# Substitutions in an antibody Fv modelled against an AbrB/MazE/SpoVT family protein

The starting design was a 226-residue antibody Fv with no reliably defined position on its target, an AbrB/MazE/SpoVT family DNA-binding domain-containing protein from Actinomycetota. All structures and binding effects were computed rather than measured, and may be mistaken.

Target sequence: MKANRAFRLLVAREGRGPAIFAPRDRLDRVEVVEIDSGESVLFWDLPPREARRLANALREDMALMEAADFLDAWRSAQE

Starting design: VH: QVQLVQSGAEVKKPGSSVKVSCKASGGSFDKLFLHWVRQAPGQGLEWIGRIFLSSGKANYNQKFKGRATITADKSTSTAYMELSSLRSEDTAVYYCARTQPGLSGYFSYWGQGTLVTVSS VL: QIQLTQSPSSLSASVGDRVTITCSASSSISGIYWYQQKPGKAPKAWIYYTDNLESGVPSRFSGSGSGTDYTLTISSLQPEDFATYYCQQANSYPLTFGGGTKVEIK

The two are predicted to dock like this:
Amino acid sequence: MKANRAFRLLVAREGRGPAIFAPRDRLDRVEVVEIDSGESVLFWDLPPREARRLANALREDMALMEAADFLDAWRSAQE
Amino acid sequence: QVQLVQSGAEVKKPGSSVKVSCKASGGSFDKLFLHWVRQAPGQGLEWIGRIFLSSGKANYNQKFKGRATITADKSTSTAYMELSSLRSEDTAVYYCARTQPGLSGYFSYWGQGTLVTVSS
Amino acid sequence: QIQLTQSPSSLSASVGDRVTITCSASSSISGIYWYQQKPGKAPKAWIYYTDNLESGVPSRFSGSGSGTDYTLTISSLQPEDFATYYCQQANSYPLTFGGGTKVEIK
Repeated sequence: MKANRAFRLLVAREGRGPAIFAPRDRLDRVEVVEIDSGESVLFWDLPPREARRLANALREDMALMEAADFLDAWRSAQE
Repeated sequence: QVQLVQSGAEVKKPGSSVKVSCKASGGSFDKLFLHWVRQAPGQGLEWIGRIFLSSGKANYNQKFKGRATITADKSTSTAYMELSSLRSEDTAVYYCARTQPGLSGYFSYWGQGTLVTVSS
Repeated sequence: QIQLTQSPSSLSASVGDRVTITCSASSSISGIYWYQQKPGKAPKAWIYYTDNLESGVPSRFSGSGSGTDYTLTISSLQPEDFATYYCQQANSYPLTFGGGTKVEIK
């Protein structure tokens, strides 16, 4: 089973308004959720640009990898 | 720092096999992808396949499925690509390339290349 | 399979010129990777995910694009930039490269 069939990628922004006015320490939540259970299996809180880059990388790997390999690789990257 | 060192050049006859090695030093040899890419003289780059170093599972470009075998040995931090039933059009420089964590299709680090010449 | 078509296949340019290389995908992709290769050497990772420069890549390089159309631009060509540049997609297997663009001194 491909990872994008087993998991859903969610990106949640903290706050509203243009990024130029956002607090320096504002973080966005990037989260990978198991579709069947609704359980959060990976998450990051990152500055908005880093969150966007990470979300794009996750989406690409979720399209290419089997679900178990995806988790193995990305849990290692998370620590 | 990550380095990938490949085995030396090989001259092979048509119909034989070649096995190229790629030894990693520095950095991790686990939970990452190692890819094999070739380049025929004066031509572009062609993806052969990859292995996920944690599971040992390989995926191949369909063009090479049945002829290419990609393996890895964690104990020696070495990956291998074996290509069988060699033809003259298999003459190329063969590269190994390794990913960074979290990107399975981006070739962050490259070996120096191994020239394989197939001639009678 | 996703095919990548690079244009031009080669170009001649002078030091100081602005150079633009294009990469067109046969179907929509989420981003592109760029590699630089000098004769007799392995390719080097250059630009990742469309517009992010690898460490050590000079700021005169930039990447852009979306969907099917992507570019690599050198704002003021330098002698060390004469090389072949390849684009690459990782949206689906098999992973594929563009045919390369050779940048030569005029």

Residues labelled heavy or light belong to the binder, and numbering is sequential along each chain.

(1) In silico, the affinity of light p.Gly31Phe was on par with that of the parent, meaning the best design so far, here the starting Fv. Adding an aromatic ring to CDR-L1 did not settle the binder's position, and the substitution was not kept.

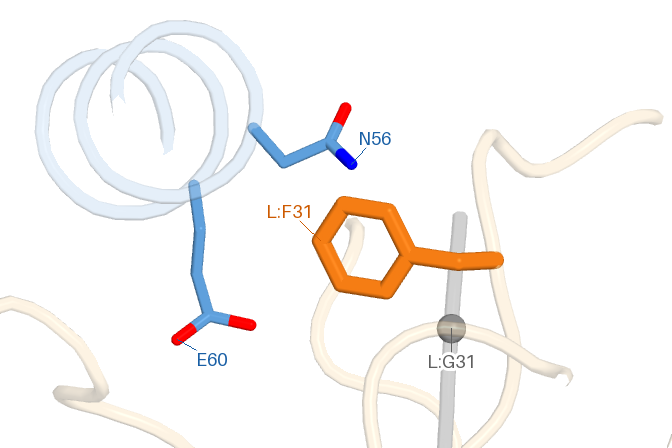
Light p.Gly31Phe with target Asn56 and Glu60, showing the old side chain in gray, the new in orange and target residues in blue. Throughout, dashed lines are the polar contacts of just the one model drawn; a bond that most other predictions lack is treated as absent in the text.

(2) Against the parent, heavy p.Ser104Thr was predicted to bind more weakly. Threonine retained the hydroxyl at this CDR-H3 position and added a methyl group, but neither design docked dependably enough to explain the loss.

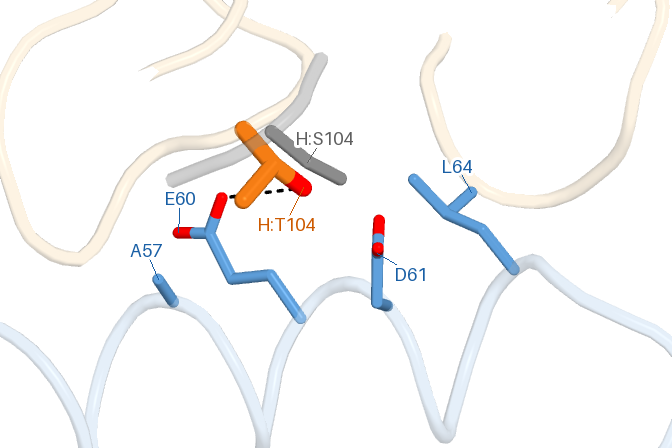
Heavy p.Ser104Thr with target Ala57, Glu60, Asp61 and Leu64, the parent overlaid on the variant's pose.

(3) The variant heavy p.Ser104Thr/light p.Tyr93Asp/light p.Pro94Leu gave a predicted affinity loss. Alongside the threonine, it exchanged a CDR-L3 ring for a negative charge and removed a backbone-restraining proline. The binding site remained undefined, so the cause could not be traced.

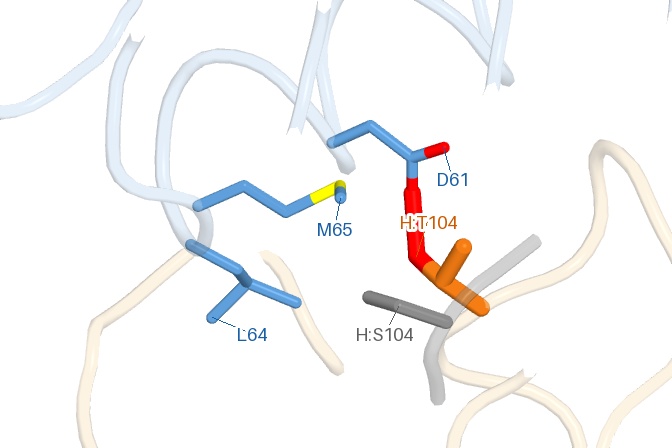
Heavy p.Ser104Thr with target Asp61, Leu64 and Met65.

(4) With heavy p.Phe52Leu/light p.Ala90Phe in place, modelled engagement of the target was poorer than the parent's. CDR-H2 lost a ring and CDR-L3 gained one, with no trustworthy contacts to show which mattered.

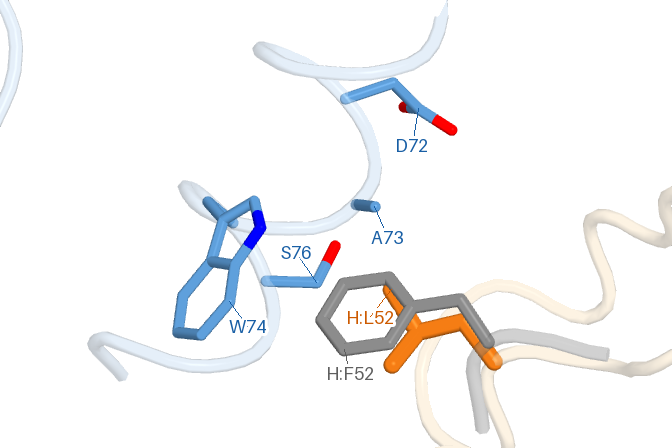
Heavy p.Phe52Leu with target Asp72, Ala73, Trp74 and Ser76, the parent overlaid on the variant's pose.

(5) The heavy p.Gly102Glu/light p.Tyr33Arg variant looked, by prediction, like a worse binder than the parent. Long, charged side chains in CDR-H3 and CDR-L1 left the placement unresolved, and the starting design remained the parent.

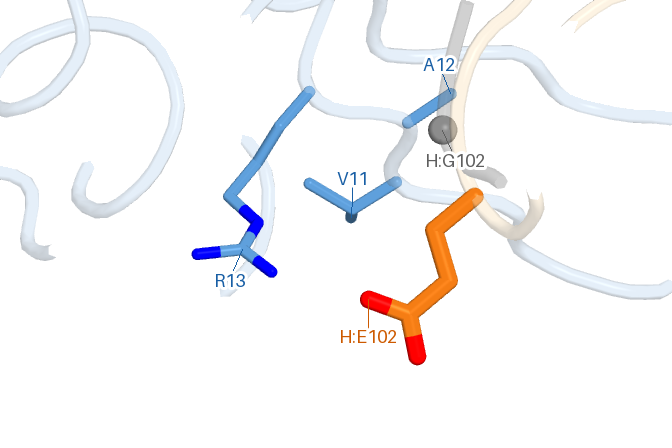
Heavy p.Gly102Glu with target Val11, Ala12 and Arg13, the parent overlaid on the variant's pose.

(6) Heavy p.Lys57Arg/light p.Gly31Phe/light p.Ser92Ala was expected to improve binding greatly and became the parent. The Fv now took a defined position on a mostly helical surface. Heavy Arg57 in CDR-H2 lay against target Glu66 and formed a salt bridge with target Asp69, a pairing suited to arginine's broad, positively charged guanidinium group. Light Phe31 rested on target Asn56 and Glu60, supplying surface that glycine lacks, while light Ala92 in CDR-L3 grazed target Leu64. The phenylalanine had been neutral alone, so the gain apparently required at least one of the other substitutions.

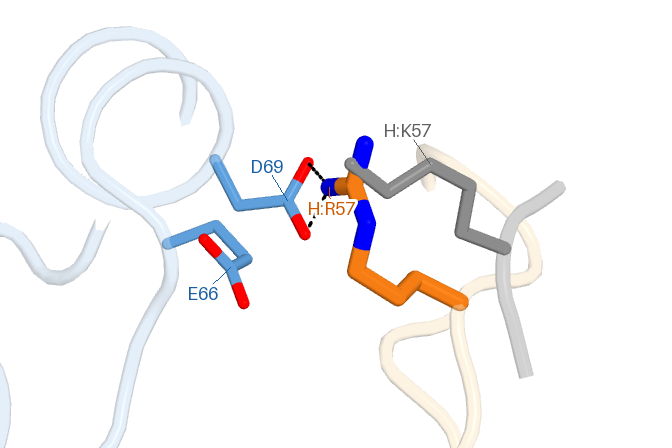
Heavy p.Lys57Arg with target Glu66 and Asp69.

(7) The computed affinity of heavy p.Ser54Asn/p.Gly102Phe declined relative to the parent. Heavy Gly102 had only brushed target Ala57 and Trp74, whereas phenylalanine packed against target Trp74 and Ala77. The heavy Ser104 backbone also gained hydrogen bonds to target Glu60 and Asp61. In CDR-H2, heavy Asn54 lost serine's marginal contact with target Asp72. The contacts, mostly gains, did not readily explain the decline.

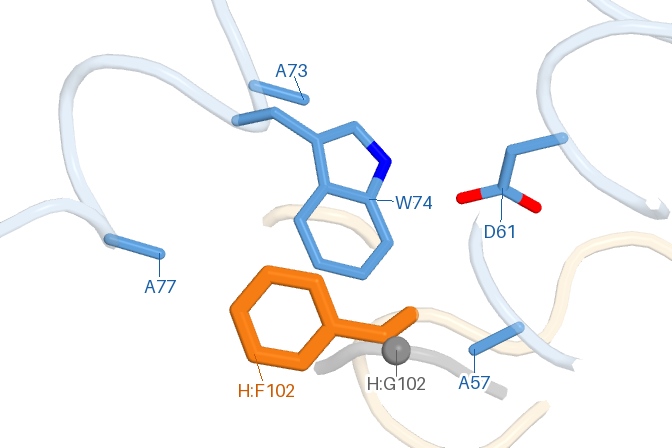
Heavy p.Gly102Phe with target Ala57, Asp61, Ala73, Trp74 and Ala77.

(8) Compared with the parent, heavy p.Phe33Ile/heavy p.Ser55Arg/light p.Tyr49Asp was predicted to be far weaker. In the parent, heavy Phe33 in CDR-H1 lay on target Met65, heavy Ser55 in CDR-H2 hydrogen-bonded to target Asp69, and light Tyr49 in CDR-L2 covered target Asn56 and Ala57. The variant no longer docked convincingly. Replacing two packing rings and a small hydrogen-bond donor probably disrupted the fit, although their effects could not be separated.

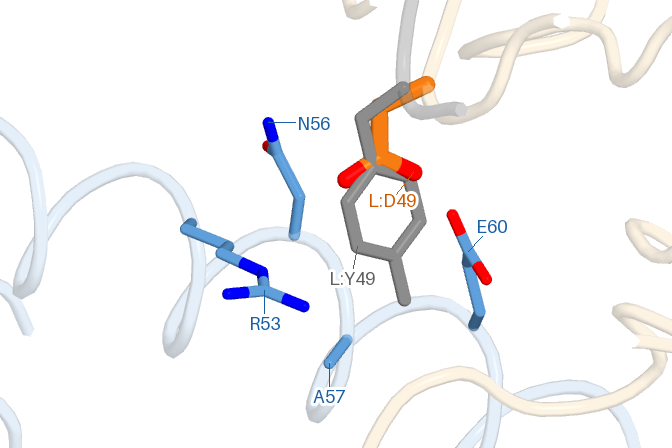
Light p.Tyr49Asp with target Arg53, Asn56, Ala57 and Glu60.

(9) Heavy p.Phe52Lys produced a large predicted affinity loss. The parent's ring had sat against target Met65, Asp69 and Ala73, and with lysine the binding mode became uncertain. Despite the acidic residues nearby, a flexible positive side chain apparently could not replace that packing.

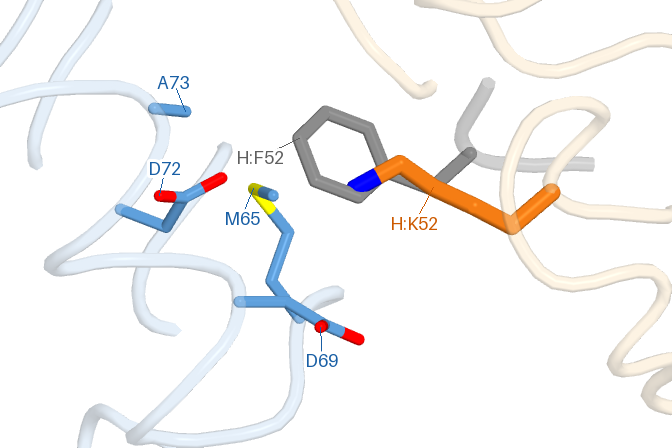
Heavy p.Phe52Lys with target Met65, Asp69, Asp72 and Ala73.

(10) With heavy p.Arg57Lys/p.Ser104Thr, the modelled Fv engaged the target far less well than the parent did. Heavy Arg57 had contacted target Glu66 and paired with target Asp69, and heavy Ser104 had hydrogen-bonded to target Asp61. The variant had no settled placement. Because lysine preserves the charge, arginine's shape may have mattered, but the accompanying threonine prevented a firm attribution.

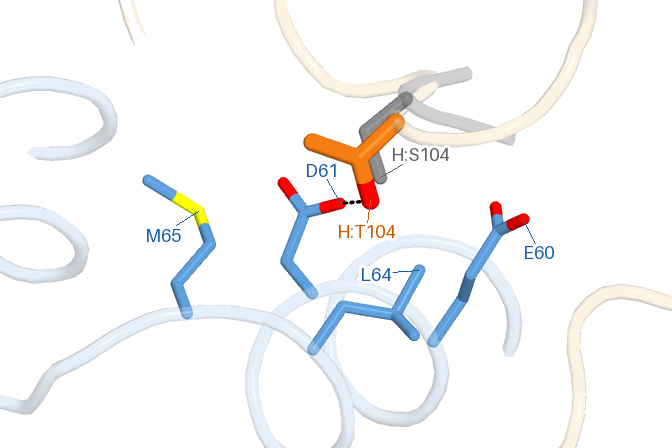
Heavy p.Ser104Thr with target Glu60, Asp61, Leu64 and Met65.

(11) Light p.Tyr48Phe looked like neither a better nor a worse predicted binder than the parent and was not kept. Without its hydroxyl, this framework residue went from skimming target Arg53 to packing against it, while light Asn52 lost its hydrogen bond to the same arginine. The two effects may have cancelled.

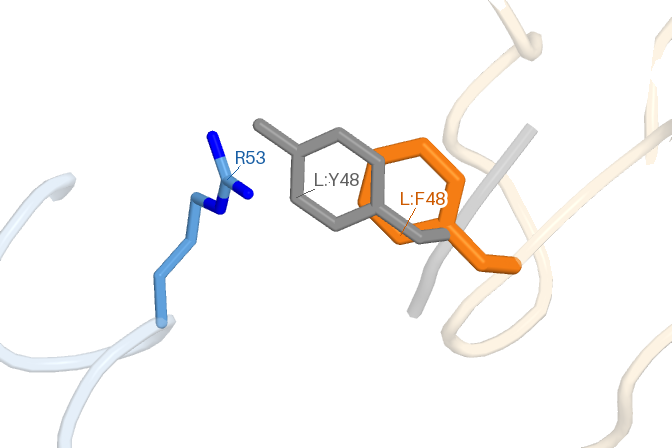
Light p.Tyr48Phe with target Arg53.

(12) Heavy p.Gly105Lys/light p.Tyr93His was expected to weaken binding severely. The backbone of heavy Gly105 in CDR-H3 had hydrogen-bonded to target Glu60, and light Tyr93 had rested on target Leu64. No dependable docking remained. Lysine may have crowded a close backbone approach, or the smaller, more polar histidine may have suited the leucine poorly.

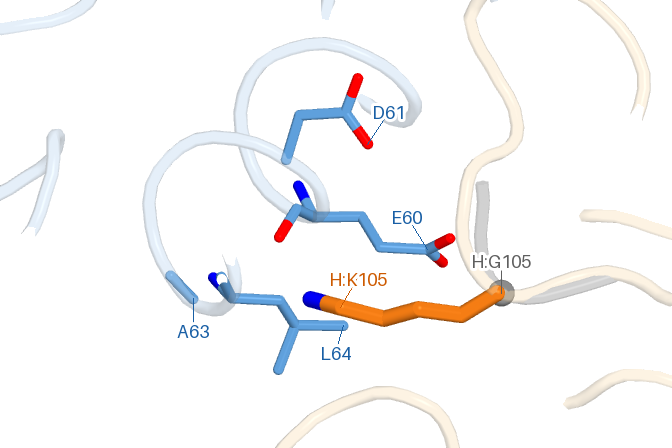
Heavy p.Gly105Lys with target Glu60, Asp61, Ala63 and Leu64, the variant overlaid on the parent's pose.

(13) In silico, the affinity of heavy p.Ser104Lys/light p.Phe31Leu fell far below the parent's. The variant gave up both the hydroxyl at the position bonded to target Asp61 and the ring on target Asn56 and Glu60, and its orientation became unclear. Lysine's length or leucine's smaller surface could have been responsible.

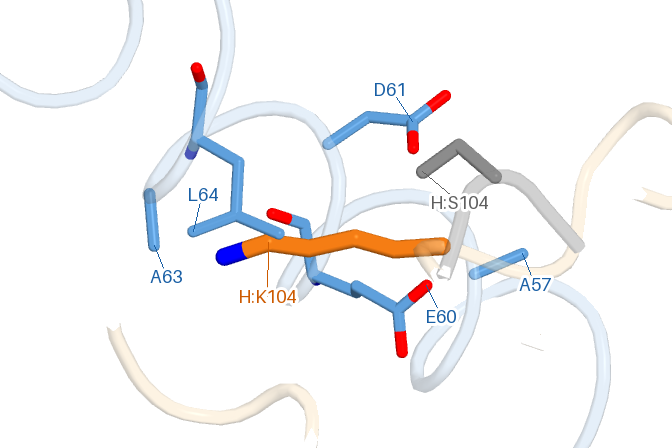
Heavy p.Ser104Lys with target Ala57, Glu60, Asp61 and Leu64, the variant overlaid on the parent's pose.

(14) Set against the parent, heavy p.Phe52Pro was far weaker in predicted binding. The ring contacting target Met65, Asp69 and Ala73 was removed, and the Fv could no longer be reliably placed. Together with the lysine result, this suggested a need for aromatic packing, although proline may also have distorted CDR-H2.

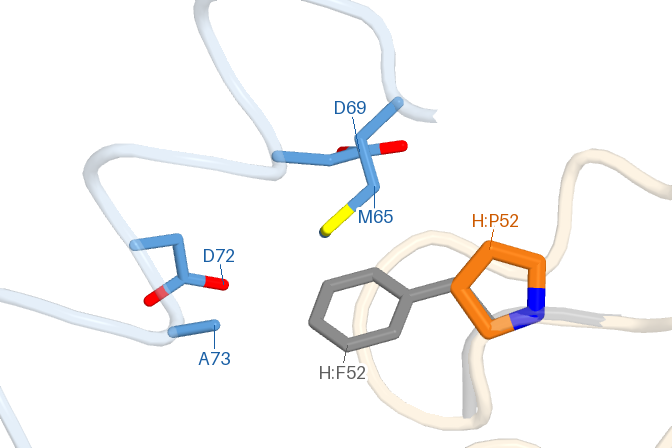
Heavy p.Phe52Pro with target Met65, Asp69, Asp72 and Ala73, the variant overlaid on the parent's pose.

(15) Heavy p.Phe52Tyr gave a predicted affinity gain and became the parent. Tyrosine kept the ring against target Met65 and Asp69 and added hydrogen bonds to target Asp72 and the backbone of target Ala73. A ring tipped with a hydroxyl seemed to suit this partly polar surface, outweighing the lost contact between light Tyr49 and target Ala57.

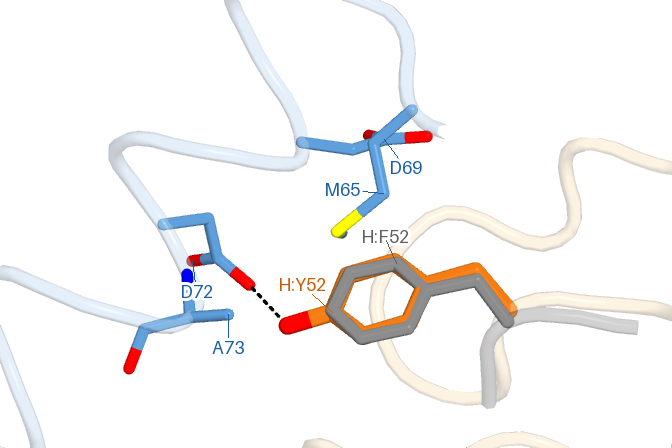
Heavy p.Phe52Tyr with target Met65, Asp69, Asp72 and Ala73.

(16) With heavy p.Pro101Val/p.Ser104Thr in place, predicted engagement was far worse than the parent's. Heavy Val101 in CDR-H3 grazed target Ala77, whereas proline had made no consistent contact. Heavy Thr104 kept the hydrogen bond to target Asp61, and light Tyr49 regained target Ala57. These contacts did not explain the loss; proline may have helped hold the loop's shape.

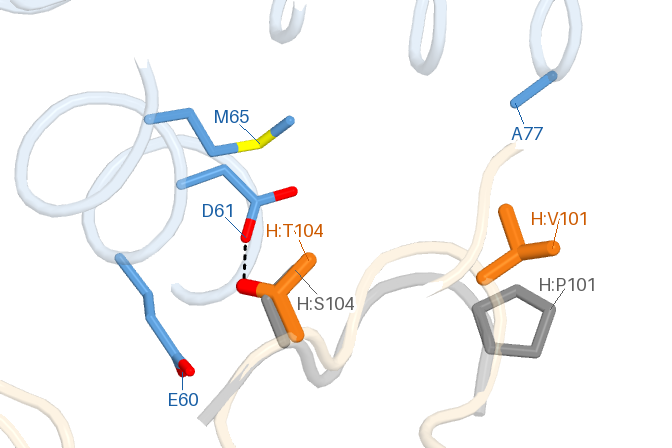
Heavy p.Pro101Val/p.Ser104Thr with target Glu60, Asp61, Met65 and Ala77.

(17) Heavy p.Ser104Thr/light p.Leu95Phe was expected to improve binding, and both substitutions were kept. Light Phe95 in CDR-L3 packed against target Leu64, which leucine had scarcely reached, and heavy Thr104 added packing to its hydrogen bond with target Asp61. Heavy Pro101, light Ser30 and light Phe31 gained contacts with target Ala77, Asn56 and Arg53, respectively. In exchange, heavy Tyr52 left target Met65, heavy Arg50 lost its hydrogen bond to the target Leu64 backbone, and heavy Gly105 lost its backbone bond to target Glu60. Every earlier variant with this threonine had fared worse, which pointed toward the new ring or the combination, but light Phe95 was never tested alone.

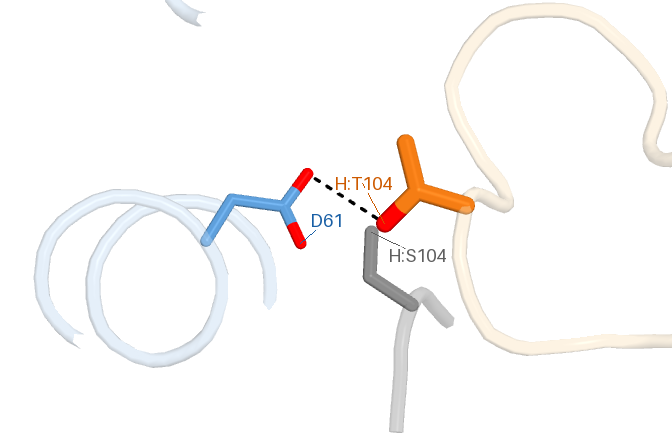
Heavy p.Ser104Thr with target Asp61.

Variant 17 was the best design overall, carrying heavy p.Phe52Tyr/p.Lys57Arg/p.Ser104Thr and light p.Gly31Phe/p.Ser92Ala/p.Leu95Phe. It was predicted to bind far better than the starting design, with moderate confidence in the modelled interface.

Final design: VH: QVQLVQSGAEVKKPGSSVKVSCKASGGSFDKLFLHWVRQAPGQGLEWIGRIYLSSGRANYNQKFKGRATITADKSTSTAYMELSSLRSEDTAVYYCARTQPGLTGYFSYWGQGTLVTVSS VL: QIQLTQSPSSLSASVGDRVTITCSASSSISFIYWYQQKPGKAPKAWIYYTDNLESGVPSRFSGSGSGTDYTLTISSLQPEDFATYYCQQANAYPFTFGGGTKVEIK

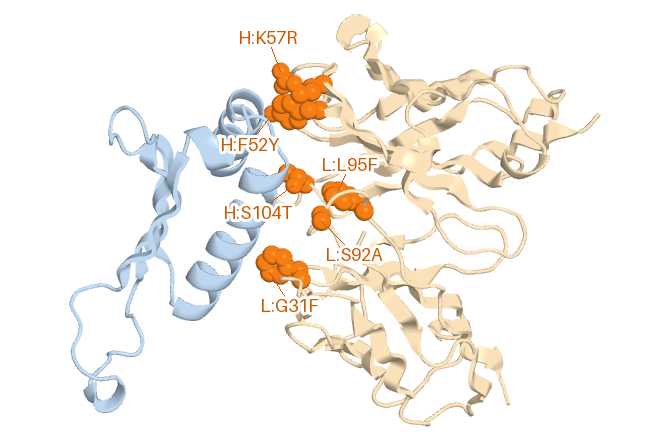
The final complex, with the target in pale blue, the binder in pale orange and side chains that differ from the start as orange spheres.

Overall, the predictions favored aromatic packing bordered by complementary polar groups. The clearest preference was at heavy position 52, where tyrosine surpassed phenylalanine, and lysine and proline fared badly. On the target's acidic side, the favored design met target Asp69 with heavy Arg57 and Ser55, target Asp72 with heavy Lys31, Tyr52 and Ser54, and target Asp61 with a small hydroxyl side chain at heavy position 104.

Rings carried much of the remaining interface: heavy Phe33 on target Met65, light Tyr93 and Phe95 on target Leu64, and light Phe31 and Tyr49 along the target helix from Arg53 to Glu60. Light Asp51 and Asn52 supplied partners for target Arg49 and Arg53. The predictions disfavored shrinking these rings, putting large side chains at heavy positions 102, 104 or 105, and replacing heavy Arg57 or Pro101, although those cautions came from variants with several substitutions.